User: The target is an AraC family transcriptional regulator from Bacteroidaceae: MIETLPSGIRLKNLIQSQHTEILSREKNNDKFLHLYDIGAYWVAFERSACRLNGLFSKSELTLFRVPDCVEYVVMASVPADEAEVCLSEFIILHDGIYRKVRSEHSLPTGDYRHWHEMAVRSVLL

The starting design is a 63-residue minibinder: MKDYLLRLKKKRNGDNPYYRAELSDENGNDPLPLILLFSSDKRKSRFARTILEDFIEDYRRNQ

Predicted structure:
């Protein structure tokens, strides 16, 4: 079967197969918005999630955990059609589901850590 | 095949319920939990609904 998988299954497969690489891209991510097209949505993680959340006030936040990490990973999502309209002209790398956009906004670690804490609270509370 | 089984658990954080979707092997090992939280207005979270419905349908097909 070569049919398009549902977005939830694409997300599951993405996390299962790429969570280490995804989080590695976010380590010390000062310059980029790393995006993943899962069908109905584009998603971003951690620092990229913070940037995506800043660009799209209606972006939605979700959490997941990886087995070796005590902290939650924050994921942001935006409908694919909205993300395409707003971001497609700024994509500097396109590889399968992966899209890379250069970010013009500095994200100091203290500001990011505060945002992350608030994001976790907003999903859990 | 790199399949994890999807397990849905309803949890609470104080008075606010949320769903935790857990991905683990058939024995519950190596979990990759996804936590989907319905907001206080849980009908407005289209992303969470989409992902949860896809997980439920996938679980039903793999029974």
């Amino acid at each position: 079967m070569i049919e398009t998988l549902p977005s939830g299954i694409r997300l599951k497969n993405l996390i299962q197969s790429q969570h280490t690489e995804i989080l590695s891209r976010e380590k010390n991510n000062d310059k980029f918005l790393h995006l993943y097209d899962i069908g109905a949505y584009w998603v971003a993680f951690e620092r990229s999630a913070c940037r995506l959340n800043g660009l799209f006030s209606k972006s939605e936040l979700t959490l997941f955990r990886v087995p070796d990490c005590v902290e939650y990973v924050v994921m942001a999502s935006v409908p694919a059609d909205e993300a395409e309209v707003c971001l497609s002209e700024f994509i500097i790398l396109h590889d399968g589901i992966y899209r890379k956009v250069r970010s013009e906004h500095s994200l100091p670690t203290g500001d990011y850590r505060h945002w992350h804490e608030m994001a976790v609270r907003s999903v859990l509370l | 095949m790199k399949d994890y089984l999807l397990r849905l658990k309803k949890k609470r954080n104080g008075d606010n319920p949320y769903y935790r979707a857990e991905l683990s092997d058939e024995n519950g090992n190596d979990p990759l939990p996804l936590i989907l939280l319905f907001s206080s207005d849980k009908r407005k979270s289209r992303f969470a609904r989409t992902i949860l419905e896809d997980f439920i349908e996938d679980y039903r097909r793999n029974q």

Where does it sit?

Reply: The binder's third strand and the preceding loop form backbone hydrogen bonds with target L63 and R65. Its helix lies against target G8 and L11 and sets binder F47 on the target sheet around Y41, E60 and S77. All structures and binding effects here are computed estimates that experiments would have to confirm.

User: Each trial builds on the best design so far, the reference. Any binding benefit from F55Y?

Reply: No predicted benefit, no harm. Either ring on the binder helix rests against target G8, and the added hydroxyl finds no partner. The starting design remains the reference.

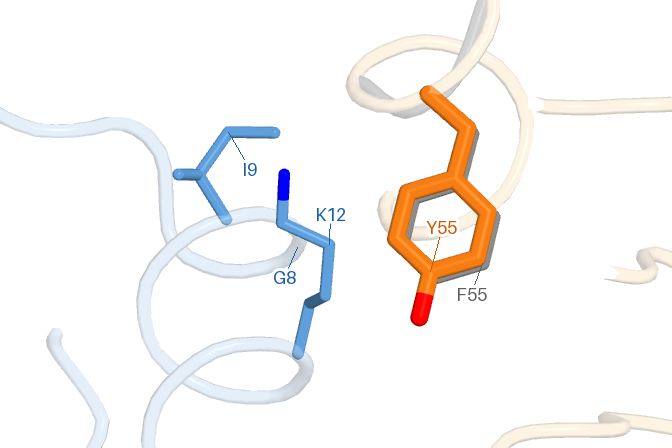
F55Y, with the old side chain in gray, the new one in orange, and target G8, I9 and K12 in blue. The close-ups each come from a single predicted structure, whose polar contacts are dashed; some don't hold up in repeat predictions, and the text doesn't count them.

User: Is P31K favourable for binding?

Reply: It is predicted to be neutral. Proline and lysine alike only graze target P67 from this binder loop, so proline stays.

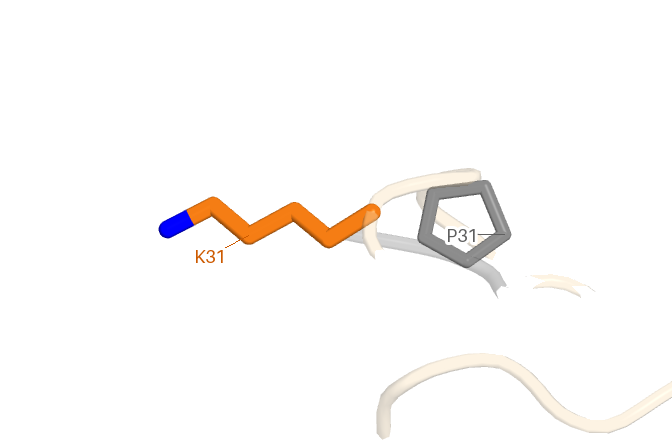
P31K, with no target residue near enough to draw.

User: Does L34Q improve on the reference?

Reply: No, the two are modelled as roughly equal. The binder's third strand gives up leucine's contacts with target I15 and F64. However, binder I35 now reaches I15, and the backbone bond to target R65 passes from binder P33 to Q34, which may compensate. Leucine is kept.

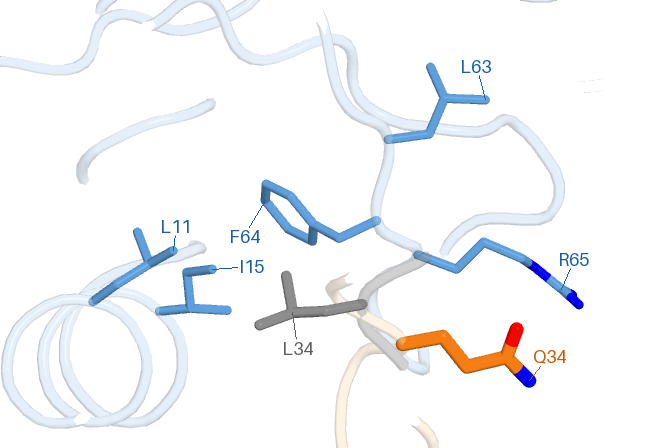
L34Q beside target L11, I15, L63, F64 and R65.

User: Any benefit from L37Y?

Reply: Yes, a predicted benefit. Leucine on the third strand touches target V123 and L124, while tyrosine keeps L124 and reaches L63. The larger ring may span this hydrophobic patch better, although some hydrogen bonds elsewhere disappear. L37Y joins the reference.

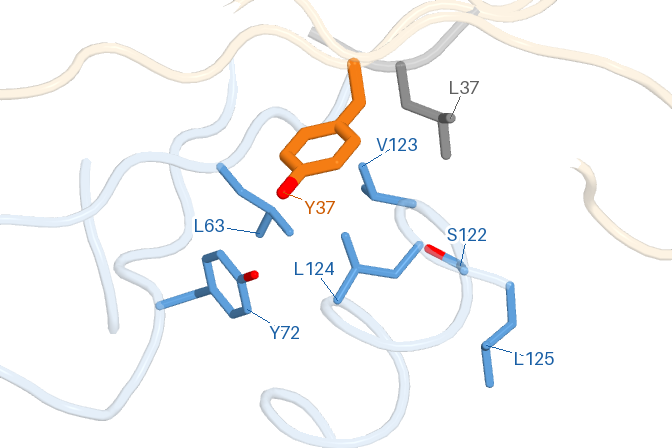
L37Y among target L63, Y72, V123 and L124.

User: Is R46I/I51R a favourable change?

Reply: No, it is predicted to be unfavourable and is dropped. In the reference helix, R46 bonds through its backbone to target E60, and binder I51 lies against target G8 and L11. The variant has no reliable placement. A charge beside that nonpolar surface could be costly, but either mutation may be responsible.

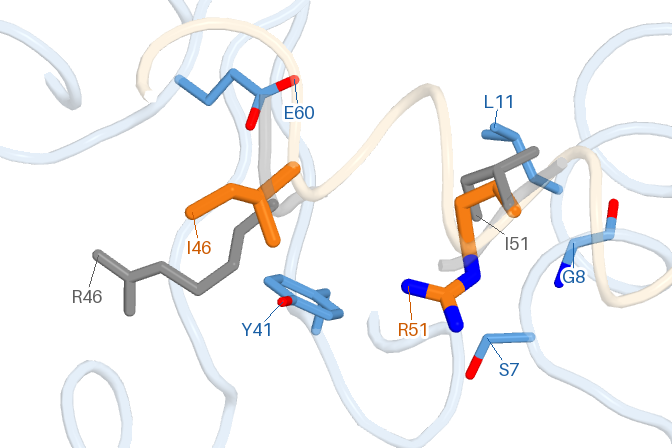
R46I/I51R with target S7, G8, L11, Y41 and E60.

User: Is L34D an improvement?

Reply: No, a predicted step backward, so leucine stays. Aspartate makes no lasting contact where leucine meets target I15 and F64. Since glutamine is tolerated in the starting design, the trouble may be aspartate's charge or its poor fit to a strand, more than the loss of leucine.

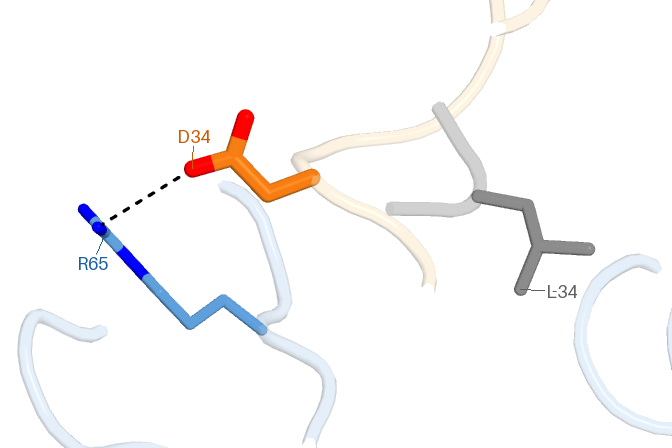
L34D near target R65, with the old binder laid onto the new pose.

User: Does binding gain anything from F47H?

Reply: Yes, a computed gain. Phenylalanine on the binder helix contacts a largely hydrophobic group including target L11, I38, V43 and M75. Histidine leaves those, stays against target Y41 and E60, reaches V78 and P79, and hydrogen-bonds to both the backbone and side chain of S77. Its ring nitrogens plausibly suit this more polar spot.

The binder also shifts, pairing its D30 with target K12 in a salt bridge and bringing its L34 and L36 against target L11. F47H is carried forward with L37Y.

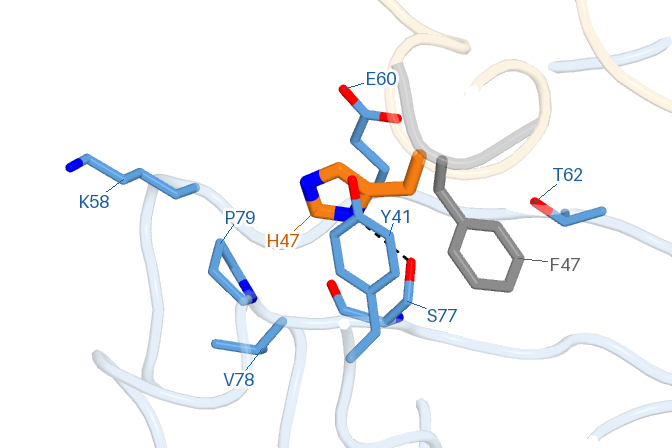
F47H among target Y41, E60, S77, V78 and P79.

User: Is A48K favourable?

Reply: No, the prediction is unfavourable. Alanine on the helix sits at the fringe of target E60 and T62, and lysine finds no stable partner. The binder moves, perhaps to accommodate the longer chain, and its H47 loses target Y41. Alanine is retained.

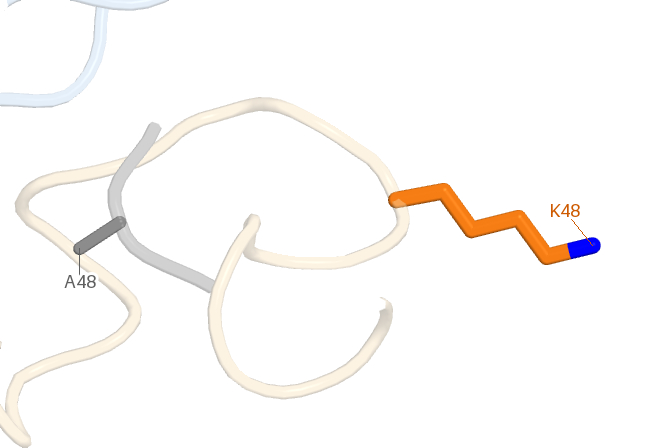
A48K, with the old binder laid onto the new pose and no target residue close enough to show.

User: Does L36S improve on the reference?

Reply: No, it is a large predicted step backward and is discarded. Leucine on the third strand nestles against target L11, T62 and F64, whereas the serine variant cannot be placed with confidence. A small polar side chain probably leaves this mostly hydrophobic space unfilled.

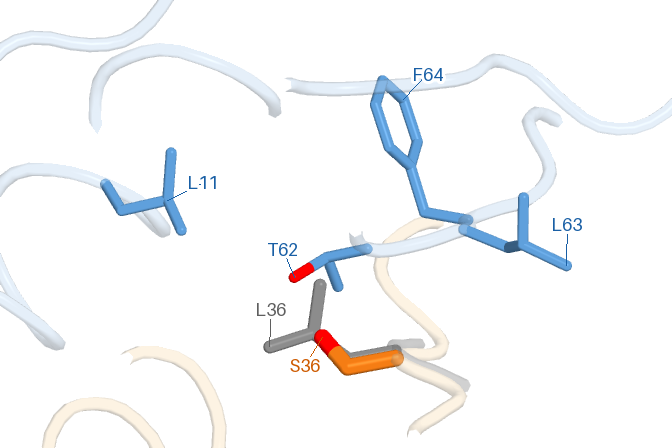
L36S with target L11, T62, L63 and F64.

User: Any benefit from L34F?

Reply: None, it is a predicted liability. The ring keeps leucine's contacts with target L11 and K12 and adds I15. Yet binder L36 loses target L11, and binder D30 loses its salt bridge, suggesting that the bulk displaces useful neighbours. The reference stands.

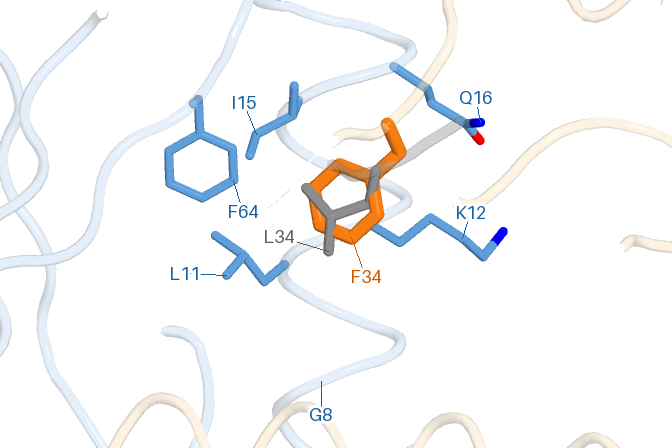
L34F beside target L11, K12, I15 and F64.

User: Is L34Q/K44H favourable for binding?

Reply: No, it is predicted to be strongly unfavourable, and neither mutation is kept. In the reference, binder L34 meets target L11 and K12, while binder K44 only skims target E60, L61 and S122. The variant has no dependable pose to compare. The earlier neutral L34Q casts suspicion on K44H, but that trial precedes the shift in pose, so the cause is unsettled.

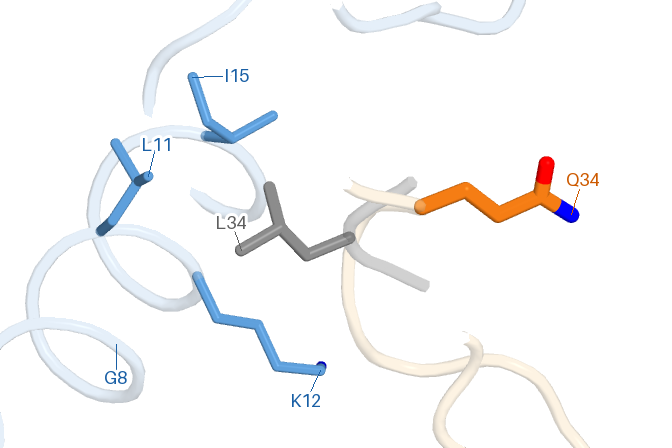
L34Q with target G8, L11, K12 and I15, the variant laid onto the earlier design's pose.

User: Is L23R/I51L an improvement?

Reply: No, a modelled step backward. Arginine on the binder's second strand loses leucine's contact with target K12. Binder L51 still touches target S7, I38 and Y41 but lacks isoleucine's backbone bond to target G8. Either loss could matter, and the pair is set aside.

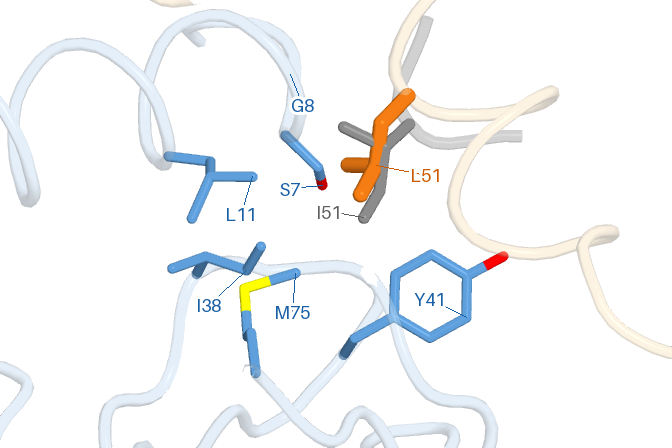
I51L among target S7, G8, I38 and Y41.

User: Any binding benefit from Y4M?

Reply: Neither benefit nor harm is expected. Methionine on the first strand covers target I9 and K12 as tyrosine does, so the ring seems dispensable. The reference keeps tyrosine.

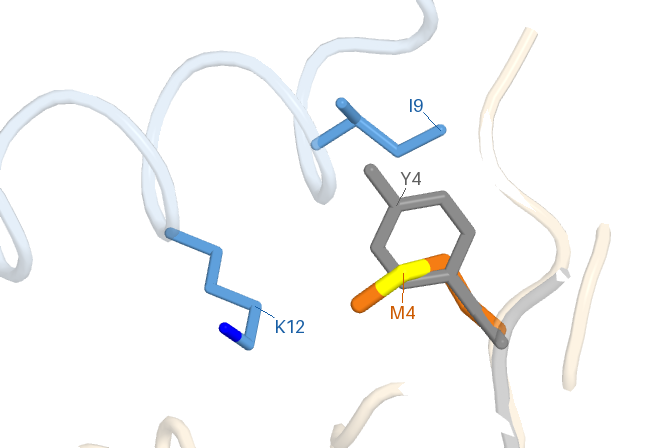
Y4M beside target I9 and K12.

User: Is K44Y a favourable change?

Reply: No, it is computed to be strongly unfavourable, so lysine stays. Both residues make only glancing contact with the target around E60. Binder M51 is not involved, as this position is still I51, which loses its backbone bond to target G8, but the contacts do not explain so large a drop.

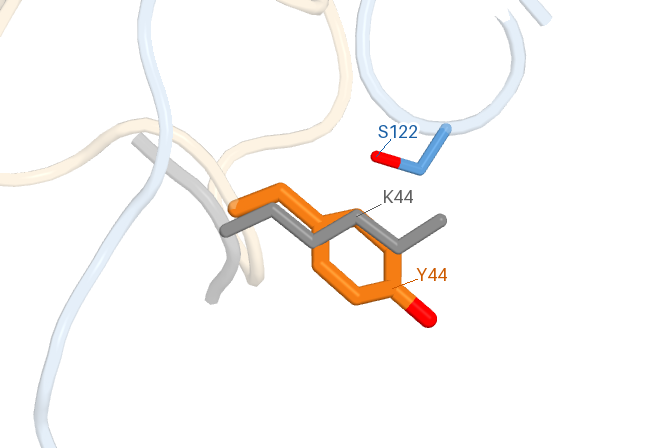
K44Y near target S122.

User: Does R46Q improve on the reference?

Reply: No, it is predicted to be about equal and is not adopted. Both residues bond to target E60 through their backbone, which may be why this side-chain swap matters little.

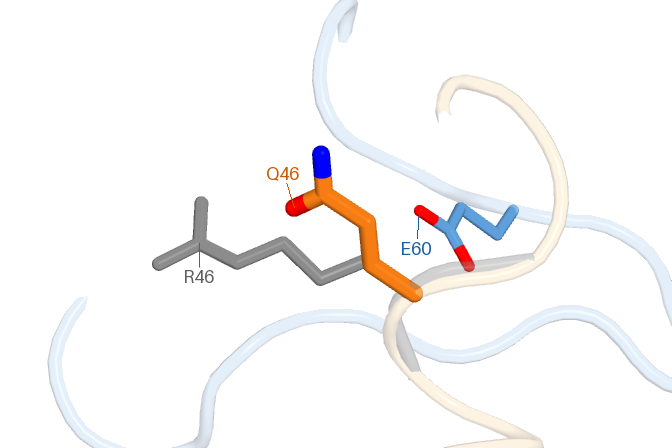
R46Q beside target E60.

User: Any benefit from L32T?

Reply: No predicted gain or loss. Leucine in the binder loop leans on target Q16 and P67, while threonine hydrogen-bonds to Q16 instead. It looks like an even trade, and the reference is unchanged.

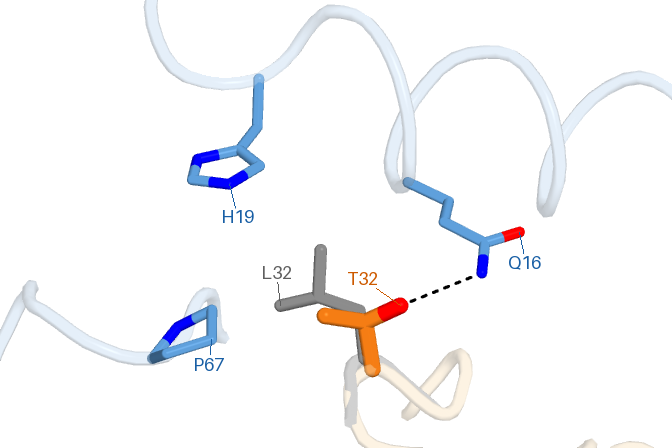
L32T with target Q16, H19 and P67.

User: Is L32F/I51M favourable?

Reply: Yes, it is predicted to be favourable. Binder F32 keeps target Q16 and P67, adds H19, and bonds through its backbone to target K12. Binder M51 keeps target I38, Y41 and the backbone bond to G8, while trading S7 for M75. A broader ring and a longer, flexible chain may each fill their space better, though neither can be credited alone. Both enter the reference.

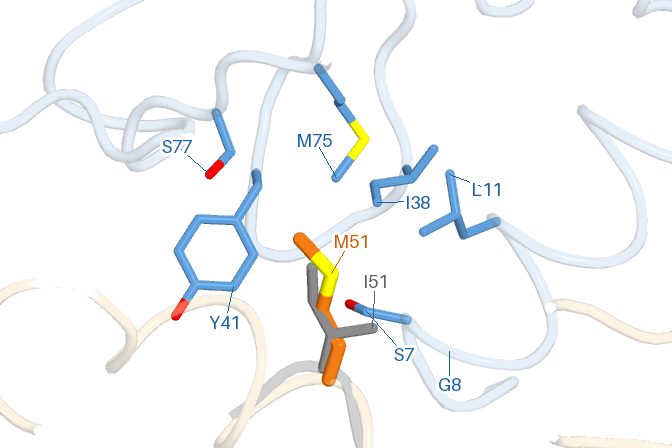
I51M among target S7, G8, I38, Y41 and M75.

User: Is I35T/S39D an improvement?

Reply: No, a large predicted step backward, and both are dropped. Binder I35 only brushes target L63, F64 and R65, and threonine gains a backbone bond to R65. In the following binder loop, serine and aspartate alike hardly reach target S122 and V123. These contacts leave the decline unexplained.

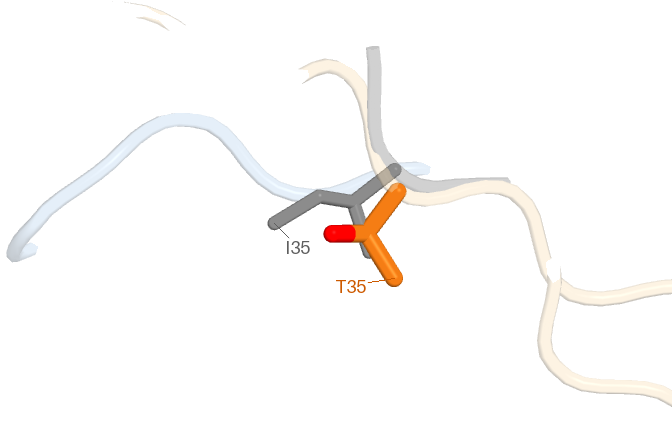
I35T, with no target residue near enough to draw.

User: Which design is best overall?

Reply: The one carrying L32F/L37Y/F47H/I51M, which is predicted to be far better than the start and has a confidently modelled interface: MKDYLLRLKKKRNGDNPYYRAELSDENGNDPFPLILYFSSDKRKSRHARTMLEDFIEDYRRNQ

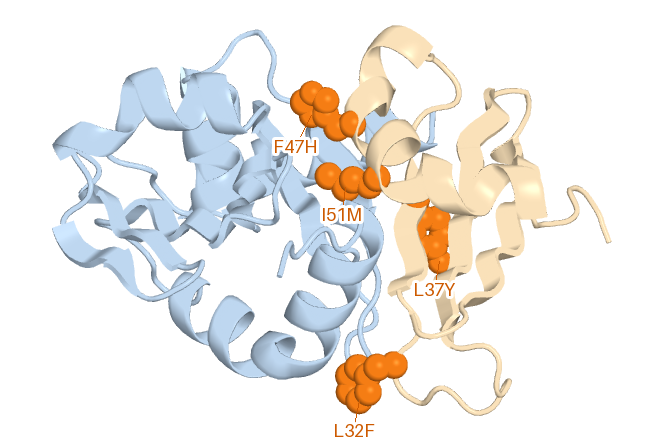
The final complex, with the target in pale blue, the binder in pale orange, and side chains that differ from the start as orange spheres.

User: What does this target want from a binder?

Reply: The predictions favour a hydrophobic strand paired with the target backbone at L63. On that strand, they favour leucine at 36 against target L11 and T62, tyrosine at 37 against target L63, R65 and Y72, and a medium-sized, uncharged residue such as leucine at 34.

On the binder helix, they favour histidine at 47, which offers a ring to target Y41 and hydrogen bonds to target S77. Methionine at binder 51, reaching target M75, and phenylalanine at binder 32, reaching target H19, are supported as a pair.

They argue against serine at binder 36, aspartate or phenylalanine at 34, lysine at 48 and tyrosine at 44, as well as the pairs R46I/I51R, L34Q/K44H, L23R/I51L and I35T/S39D. Binder K44 and A48 appear worth keeping despite their faint contacts, so a residue at the edge of the interface is not necessarily free to change.